# Designing a minibinder against ribosomal protein S24e

A phenylalanine on a β-strand marks this site, offering an aromatic surface between threonine-bearing loop on one side and the strand's own backbone on the other, with arginines nearby. The target was the 30S ribosomal protein S24e of *Caldiarchaeum subterraneum*, and the binder was a 78-residue helical protein. All structures were modelled, and every statement about binding is a prediction drawn from them, not a measurement.

Target sequence: MSIASAKMIENKLIGRREVKALVSFQKTLTRDEIRQLLAEHYKTNPSNVIIKKAVFVAGARTINVHAHIYASAEDVKKYEPEHILIRNKIIERVKK

Starting binder: SNEYEEEVIEELQNMFDDELDKLKDMLKNGMSKKIVRRRSEKFIKILERKAKKLGLPKSDAEELIEYMEELMEREGLL

A model of the two together, with the target as the first chain:
Amino acid sequence: MSIASAKMIENKLIGRREVKALVSFQKTLTRDEIRQLLAEHYKTNPSNVIIKKAVFVAGARTINVHAHIYASAEDVKKYEPEHILIRNKIIERVKK
Amino acid sequence: SNEYEEEVIEELQNMFDDELDKLKDMLKNGMSKKIVRRRSEKFIKILERKAKKLGLPKSDAEELIEYMEELMEREGLL
């Protein structure tokens, strides 16, 4: 697996990096594998990388990834909606 | 033109991601692998029907479903 292309824009208002990447794969990739790949590429802690979108691209064997990269875990919890925090395993779903 | 197809795939993948997490929790909490497999197979059929209803081209739907089945296999759900 590899990053075929990547674009990063810094949102200076809140101090996060906003990434759009195309990730090529030979076997399917979990969200955690994509998070680790981006963390390595941008030299940051995987816990600060939030996958916003990871959409299969039919016919291309690529994943279209949108991610936010934060300076700290506190910022992740501050700015990301609850369903994203659960999906990225930052917090657990609360049962009744 | 392809914007609609991307939205359909994204919706299907969001549904899949939610169900994948639930199925993994069921296994972790001790539900039998046979029951989890049956629910996983049933959910894949639901996604196939929804892809057709939303107008995803047959070849793209088949490719997406194969991708999702492979992920479920990697997670021990199929």

That phenylalanine is the target's F56. The binder's first helix initially ran past the target's K53–F56 strand toward R31 and R87, while its third helix lay against F56 and the loop around T28. Every replacement below was made in the binder, starting from the best design so far.

## The strand and its neighbouring loops

Trial 1 combined E10Y, D21N and E63D. E10 had paired with the target's K53 and rested on V55, D21 had grazed R87 and K89, and E63 had lain against F56 and A58 while hydrogen-bonding to the G59 backbone. Predicted binding was reduced, and the set was dropped. No reliable pose emerged, so lost charge and shortened reach could not be told apart as causes.

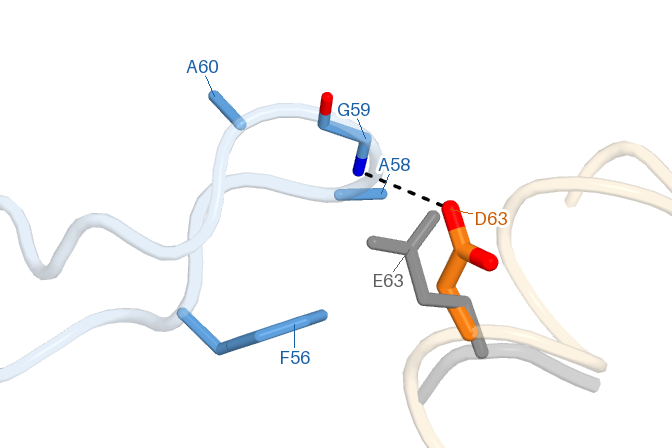
E63D beside the target's F56, A58 and G59, with the old side chain gray, the new one orange and target residues blue. Here and below, any dashes link polar atoms that lie close in one sampled model; the text follows the consensus of the predictions, so the two can differ.

Trial 2 reversed a charge with E70K, where the glutamate had leaned on the target's T28. Predicted binding was essentially unchanged, and E70 stayed. Lysine leaned on T28 too, suggesting that this contact did not depend on the sign of the charge.

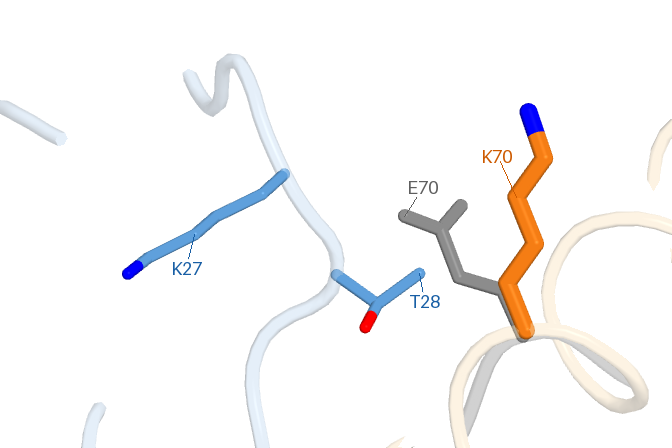
E70K near the target's K27 and T28.

In trial 3, Q13L replaced a glutamine that touched the target's V55 and hydrogen-bonded to the backbone of A54 and F56. The variant was less likely to bind, by the model, and was discarded. It had no dependable pose, plausibly because leucine cannot satisfy a strand's exposed backbone groups as an amide can.

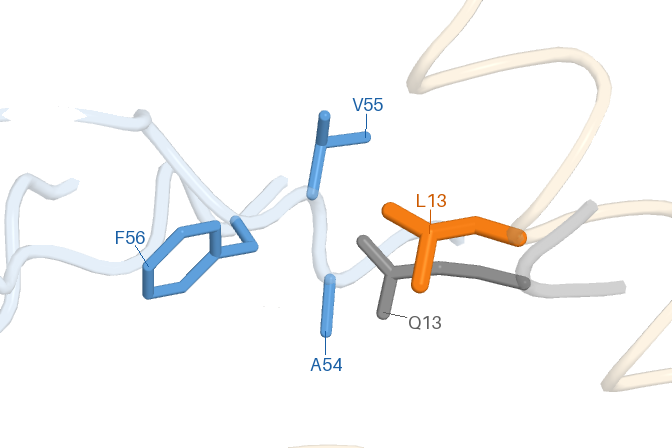
Q13L at the target's A54, V55 and F56.

## The threonine loop

Trial 4 made R74K. The arginine had formed a salt bridge with the target's E33 and a hydrogen bond to the T28 backbone, but sat near the positive K27. The modelled interaction got much stronger, making this the best design so far. Lysine kept both bonds, packed against T30 and was no longer close to K27. A slimmer cation probably fitted better here, though the binder's E63 lost touch with A58.

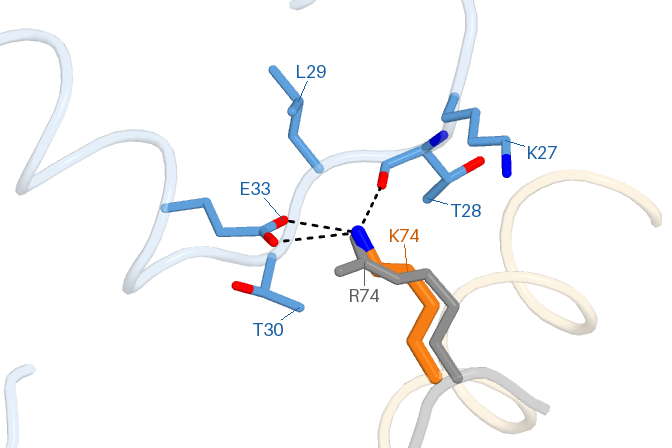
R74K among the target's K27, T28, T30 and E33.

Trial 5 changed that lysine, with its links to the target's T28, T30 and E33, through K74E. The modelled interface deteriorated, so K74 remained. Glutamate paired with the target's K27 instead, and the binder's E70 paired with R61. These salt bridges apparently could not repay the loss of lysine's contacts.

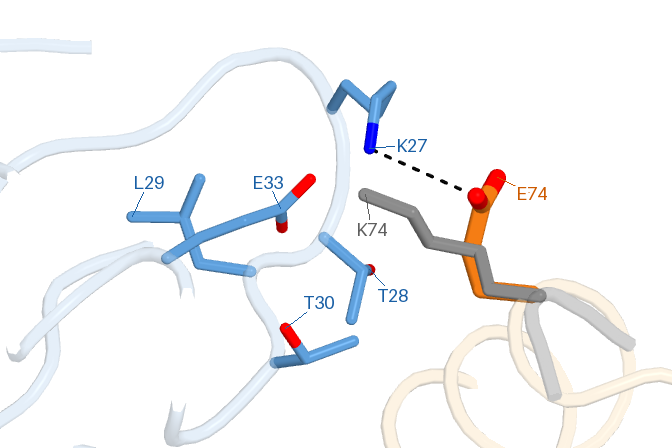
K74E with the target's K27, T28, T30 and E33.

Trial 6 introduced E70L, where glutamate by now both touched and hydrogen-bonded to the target's T28. Predicted binding fell, and the replacement was left behind. Leucine kept the packing alone. Since lysine had been tolerated, the position seemed to prefer a polar side chain without needing an acid.

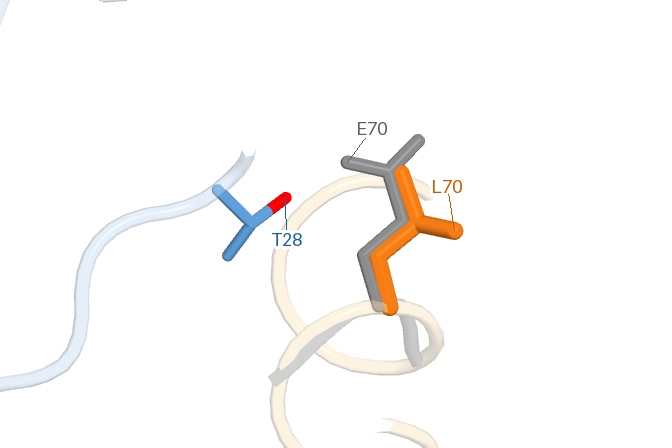
E70L against the target's T28.

## Around the target's F56

In trial 7, L64F replaced a leucine that rested on the target's F56. Predicted binding improved greatly, and F64 was carried forward. The new ring also packed on F56, while the binder's Q13 gained packing against A54 and its D21 against R87. The broader aromatic surface may have seated the whole binder more snugly.

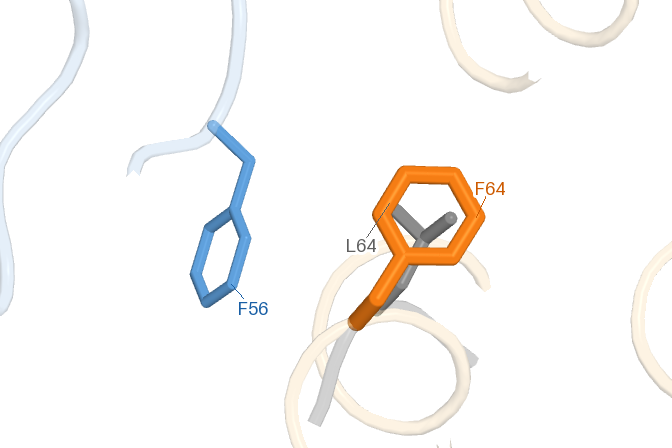
L64F next to the target's F56.

Trial 8 brought together E5S, E6Q and E66Q. E5 had only brushed the target's A58, and the other two had no lasting contact. The modelled interaction got stronger, and all three entered the best design so far. Q6 hydrogen-bonded to the target's backbone at F56 and A58 and packed on V57, whereas S5 and Q66 made no steady contact. The binder's E10 lost its packing on K53. Q6 offered the most visible explanation, but no variant separated it from its companions or from the overall drop in negative charge.

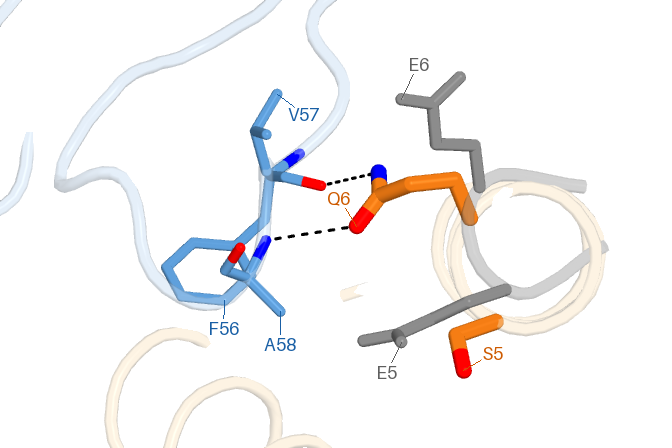
E6Q and E5S by the target's F56, V57 and A58.

## The arginine patch and the flanks

Trial 9 joined D18T, L20M and E70D. D18 had formed a salt bridge with the target's R87, L20 had no stable partner, and E70 had bonded to T28. Predicted binding stayed about level, and none was adopted. T18 hardly reached R87, M20 remained unengaged, and D70 preserved the T28 contacts. The D18 bridge looked dispensable, at least in this combination.

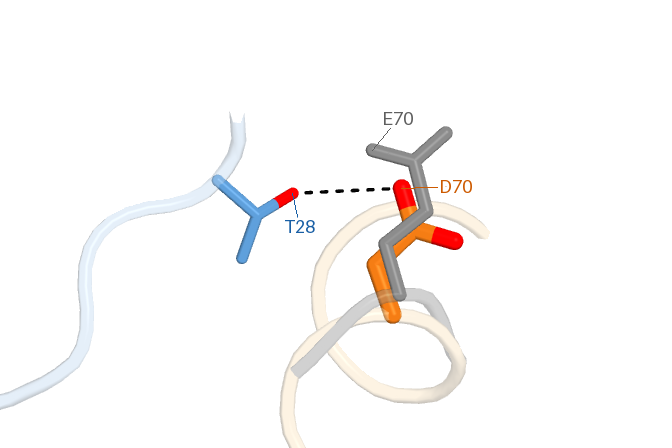
E70D at the target's T28.

In trial 10, D17S removed an aspartate paired with the target's R31. The modelled interaction weakened, and D17 was retained. Serine only skimmed R31 and R87, presumably being too short and lacking the charge to hold arginine. A new salt bridge from the binder's D25 to R93 did not make up the difference.

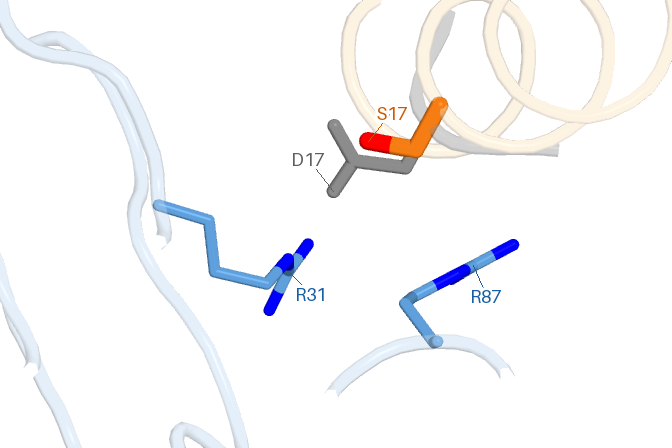
D17S facing the target's R31 and R87.

Trial 11 made D25N, at a residue in marginal contact with the target's R93. The prediction hardly moved, so D25 stayed. Asparagine was just as loosely engaged, suggesting that charge at this edge counted for little.

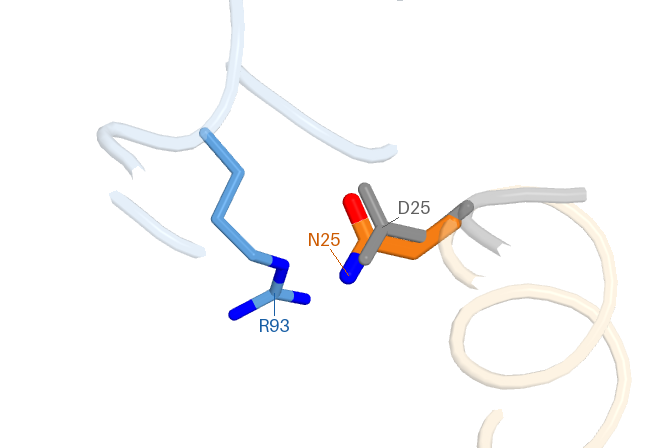
D25N near the target's R93.

Trial 12 used L20A to trim a leucine with no steady hold on the target. The modelled interface was about as good as before, and the leucine was kept. Alanine found no partner either, and small contact shifts elsewhere had no evident net effect.

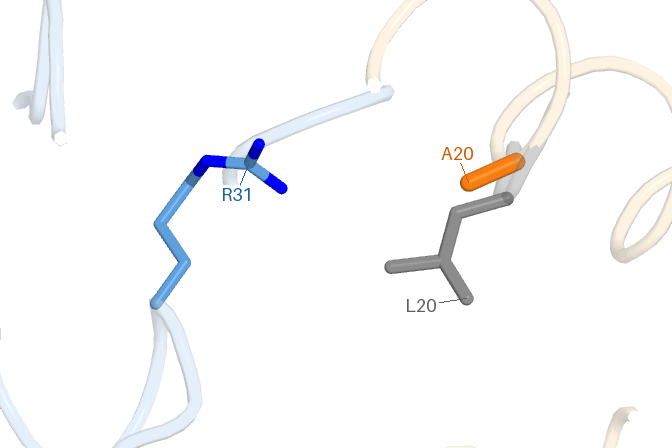
L20A in the vicinity of the target's R31.

## Where the strand and threonine loop meet

Trial 13 made Y67L. The tyrosine had nestled among the target's F25, T28, F56 and I63 and hydrogen-bonded to the L29 backbone. Predicted binding was reduced, and the variant was set aside. Leucine still reached both phenylalanines but lost T28, I63 and the hydrogen bond, so it probably left this hollow underfilled and the backbone unpartnered.

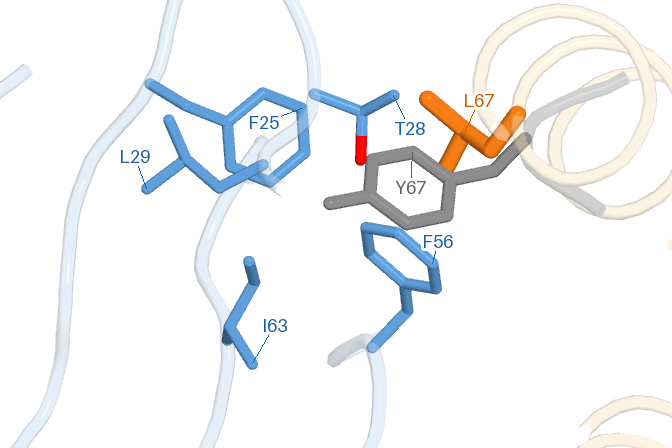
Y67L among the target's F25, T28, L29, F56 and I63.

Trial 14 combined E10P, Q13N and L71F. E10 had engaged the target's K53 and V55, Q13 had contacted A54 through F56, and L71 had rested on T28 and T30. By the model, this variant was far less likely to bind, and it went no further. No trustworthy pose was found. Proline can disrupt a helix, asparagine has less reach than glutamine, and phenylalanine might crowd the loop, but their effects were not separated.

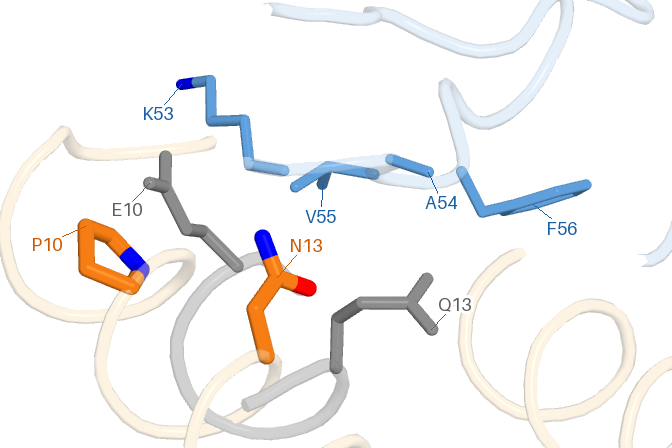
Q13N and E10P by the target's K53–F56, with the variant laid onto the earlier design's pose.

Trial 15 grouped S1F, E70S and L71S. S1 had grazed the target's A58, E70 had bonded to T28, and L71 had covered T28 and T30. The modelled interface deteriorated, and the set was rejected. F1 made no steady contact and S70 kept the T28 interactions, but S71 scarcely met the loop, and the binder's K74 lost packing on T28. Missing bulk at position 71 was a plausible, though unisolated, cause.

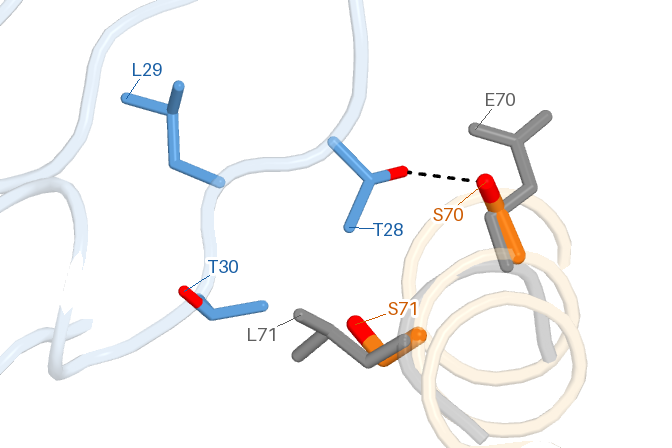
E70S and L71S along the target's T28, L29 and T30.

## The charged rim and the aromatic hollow

In trial 16, K28R replaced a binder lysine paired with the target's E92. Predicted binding was much the same, and K28 remained. Arginine held no steady contact, while the binder's D25 paired with R93. Either these outer salt bridges offset each other or neither mattered much.

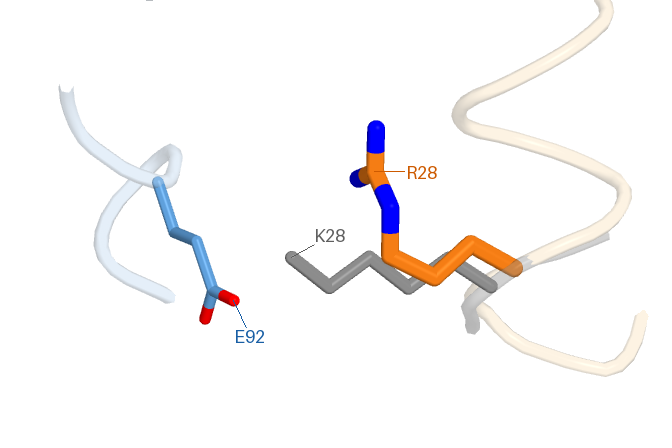
K28R near the target's E92.

Trial 17 made D21M, where aspartate now bridged the target's R31 and R87. The modelled interaction got weaker, so D21 was kept. Methionine packed against I86 and R87, but this nonpolar contact evidently did not substitute for a negative charge between arginines.

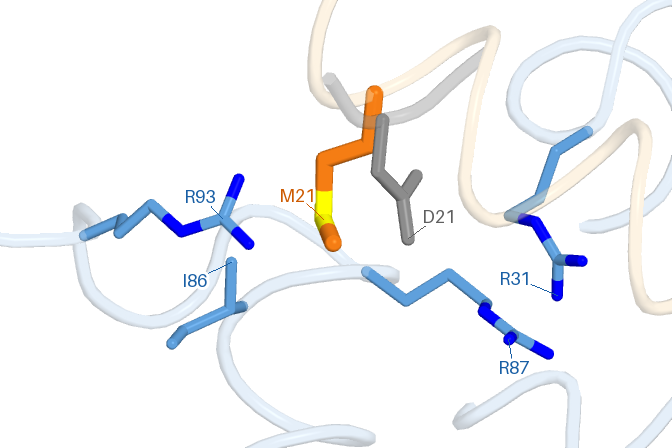
D21M with the target's R31, I86 and R87.

Trial 18, Y67F, removed just the hydroxyl from the tyrosine that filled the target's hollow and bonded to its L29 backbone. Predicted binding declined, and Y67 stayed. The ring still touched F25, T28, F56 and I63, but the hydrogen bond was gone, implying that the hydroxyl contributed beyond the packing.

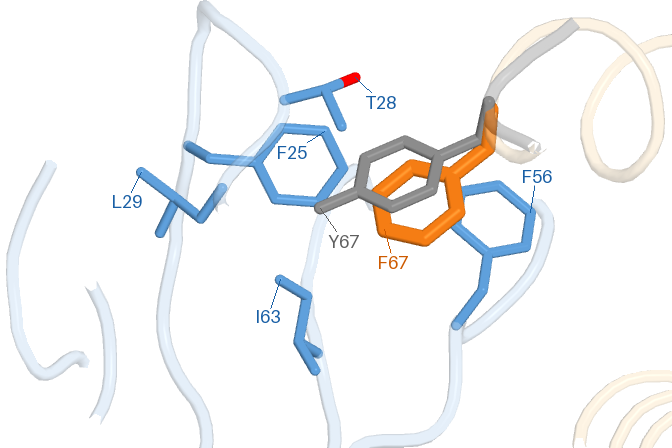
Y67F amid the target's F25, T28, L29, F56 and I63.

In trial 19, L20Q put a polar residue where leucine had no lasting target contact. The modelled interface was neither clearly better nor worse, and L20 was retained. Glutamine merely brushed the target's R31, consistent with a position largely outside the interface.

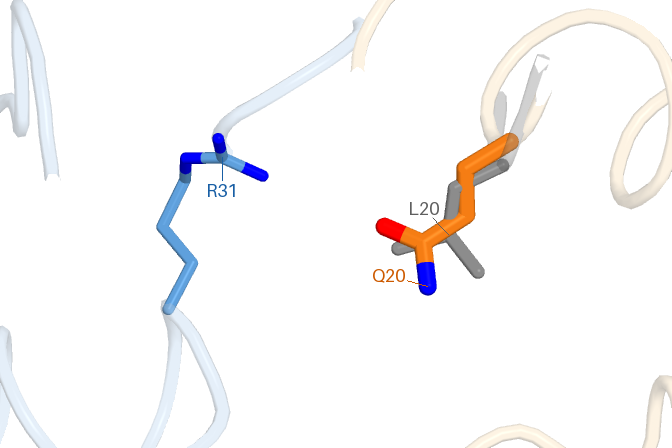
L20Q near the target's R31.

## What this target wants

The best design overall came from trial 8 and carried E5S, E6Q, L64F, E66Q and R74K. Its interface was modelled with confidence, and its predicted binding was far better than the starting design's.

Final binder: SNEYSQEVIEELQNMFDDELDKLKDMLKNGMSKKIVRRRSEKFIKILERKAKKLGLPKSDAEEFIQYMEELMEKEGLL

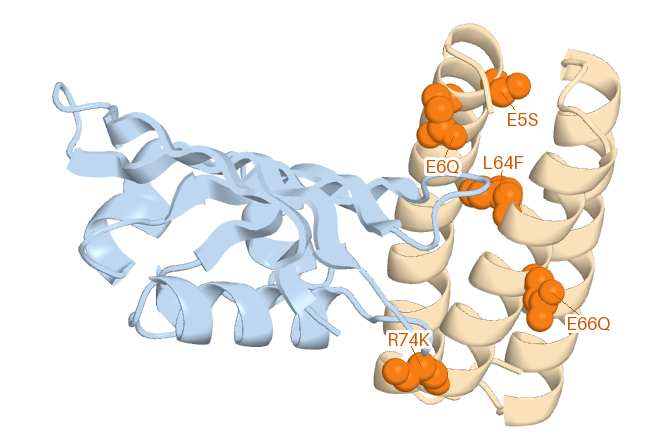
The final complex, with the target pale blue, the binder pale orange and side chains that differ from the start as orange spheres.

The predictions favor an aromatic centre on the binder: F64 against the target's F56, and Y67 filling the adjacent hollow with its hydroxyl on the L29 backbone. Along the target's strand they favor glutamine at binder position 13, and probably at 6, to hydrogen-bond with the backbone.

They also favor aspartates at binder positions 17 and 21, facing the target's R31 and R87. At the threonine loop, they favor lysine over arginine or glutamate at binder position 74, a polar residue at 70 and, less certainly, leucine at 71. Binder positions 20, 25 and 28 tolerated the replacements tried.

The changes to avoid, by the model, are removing the acids that face R31, shrinking Y67 or taking away its hydroxyl, and putting nonpolar side chains where the target offers hydrogen-bonding partners.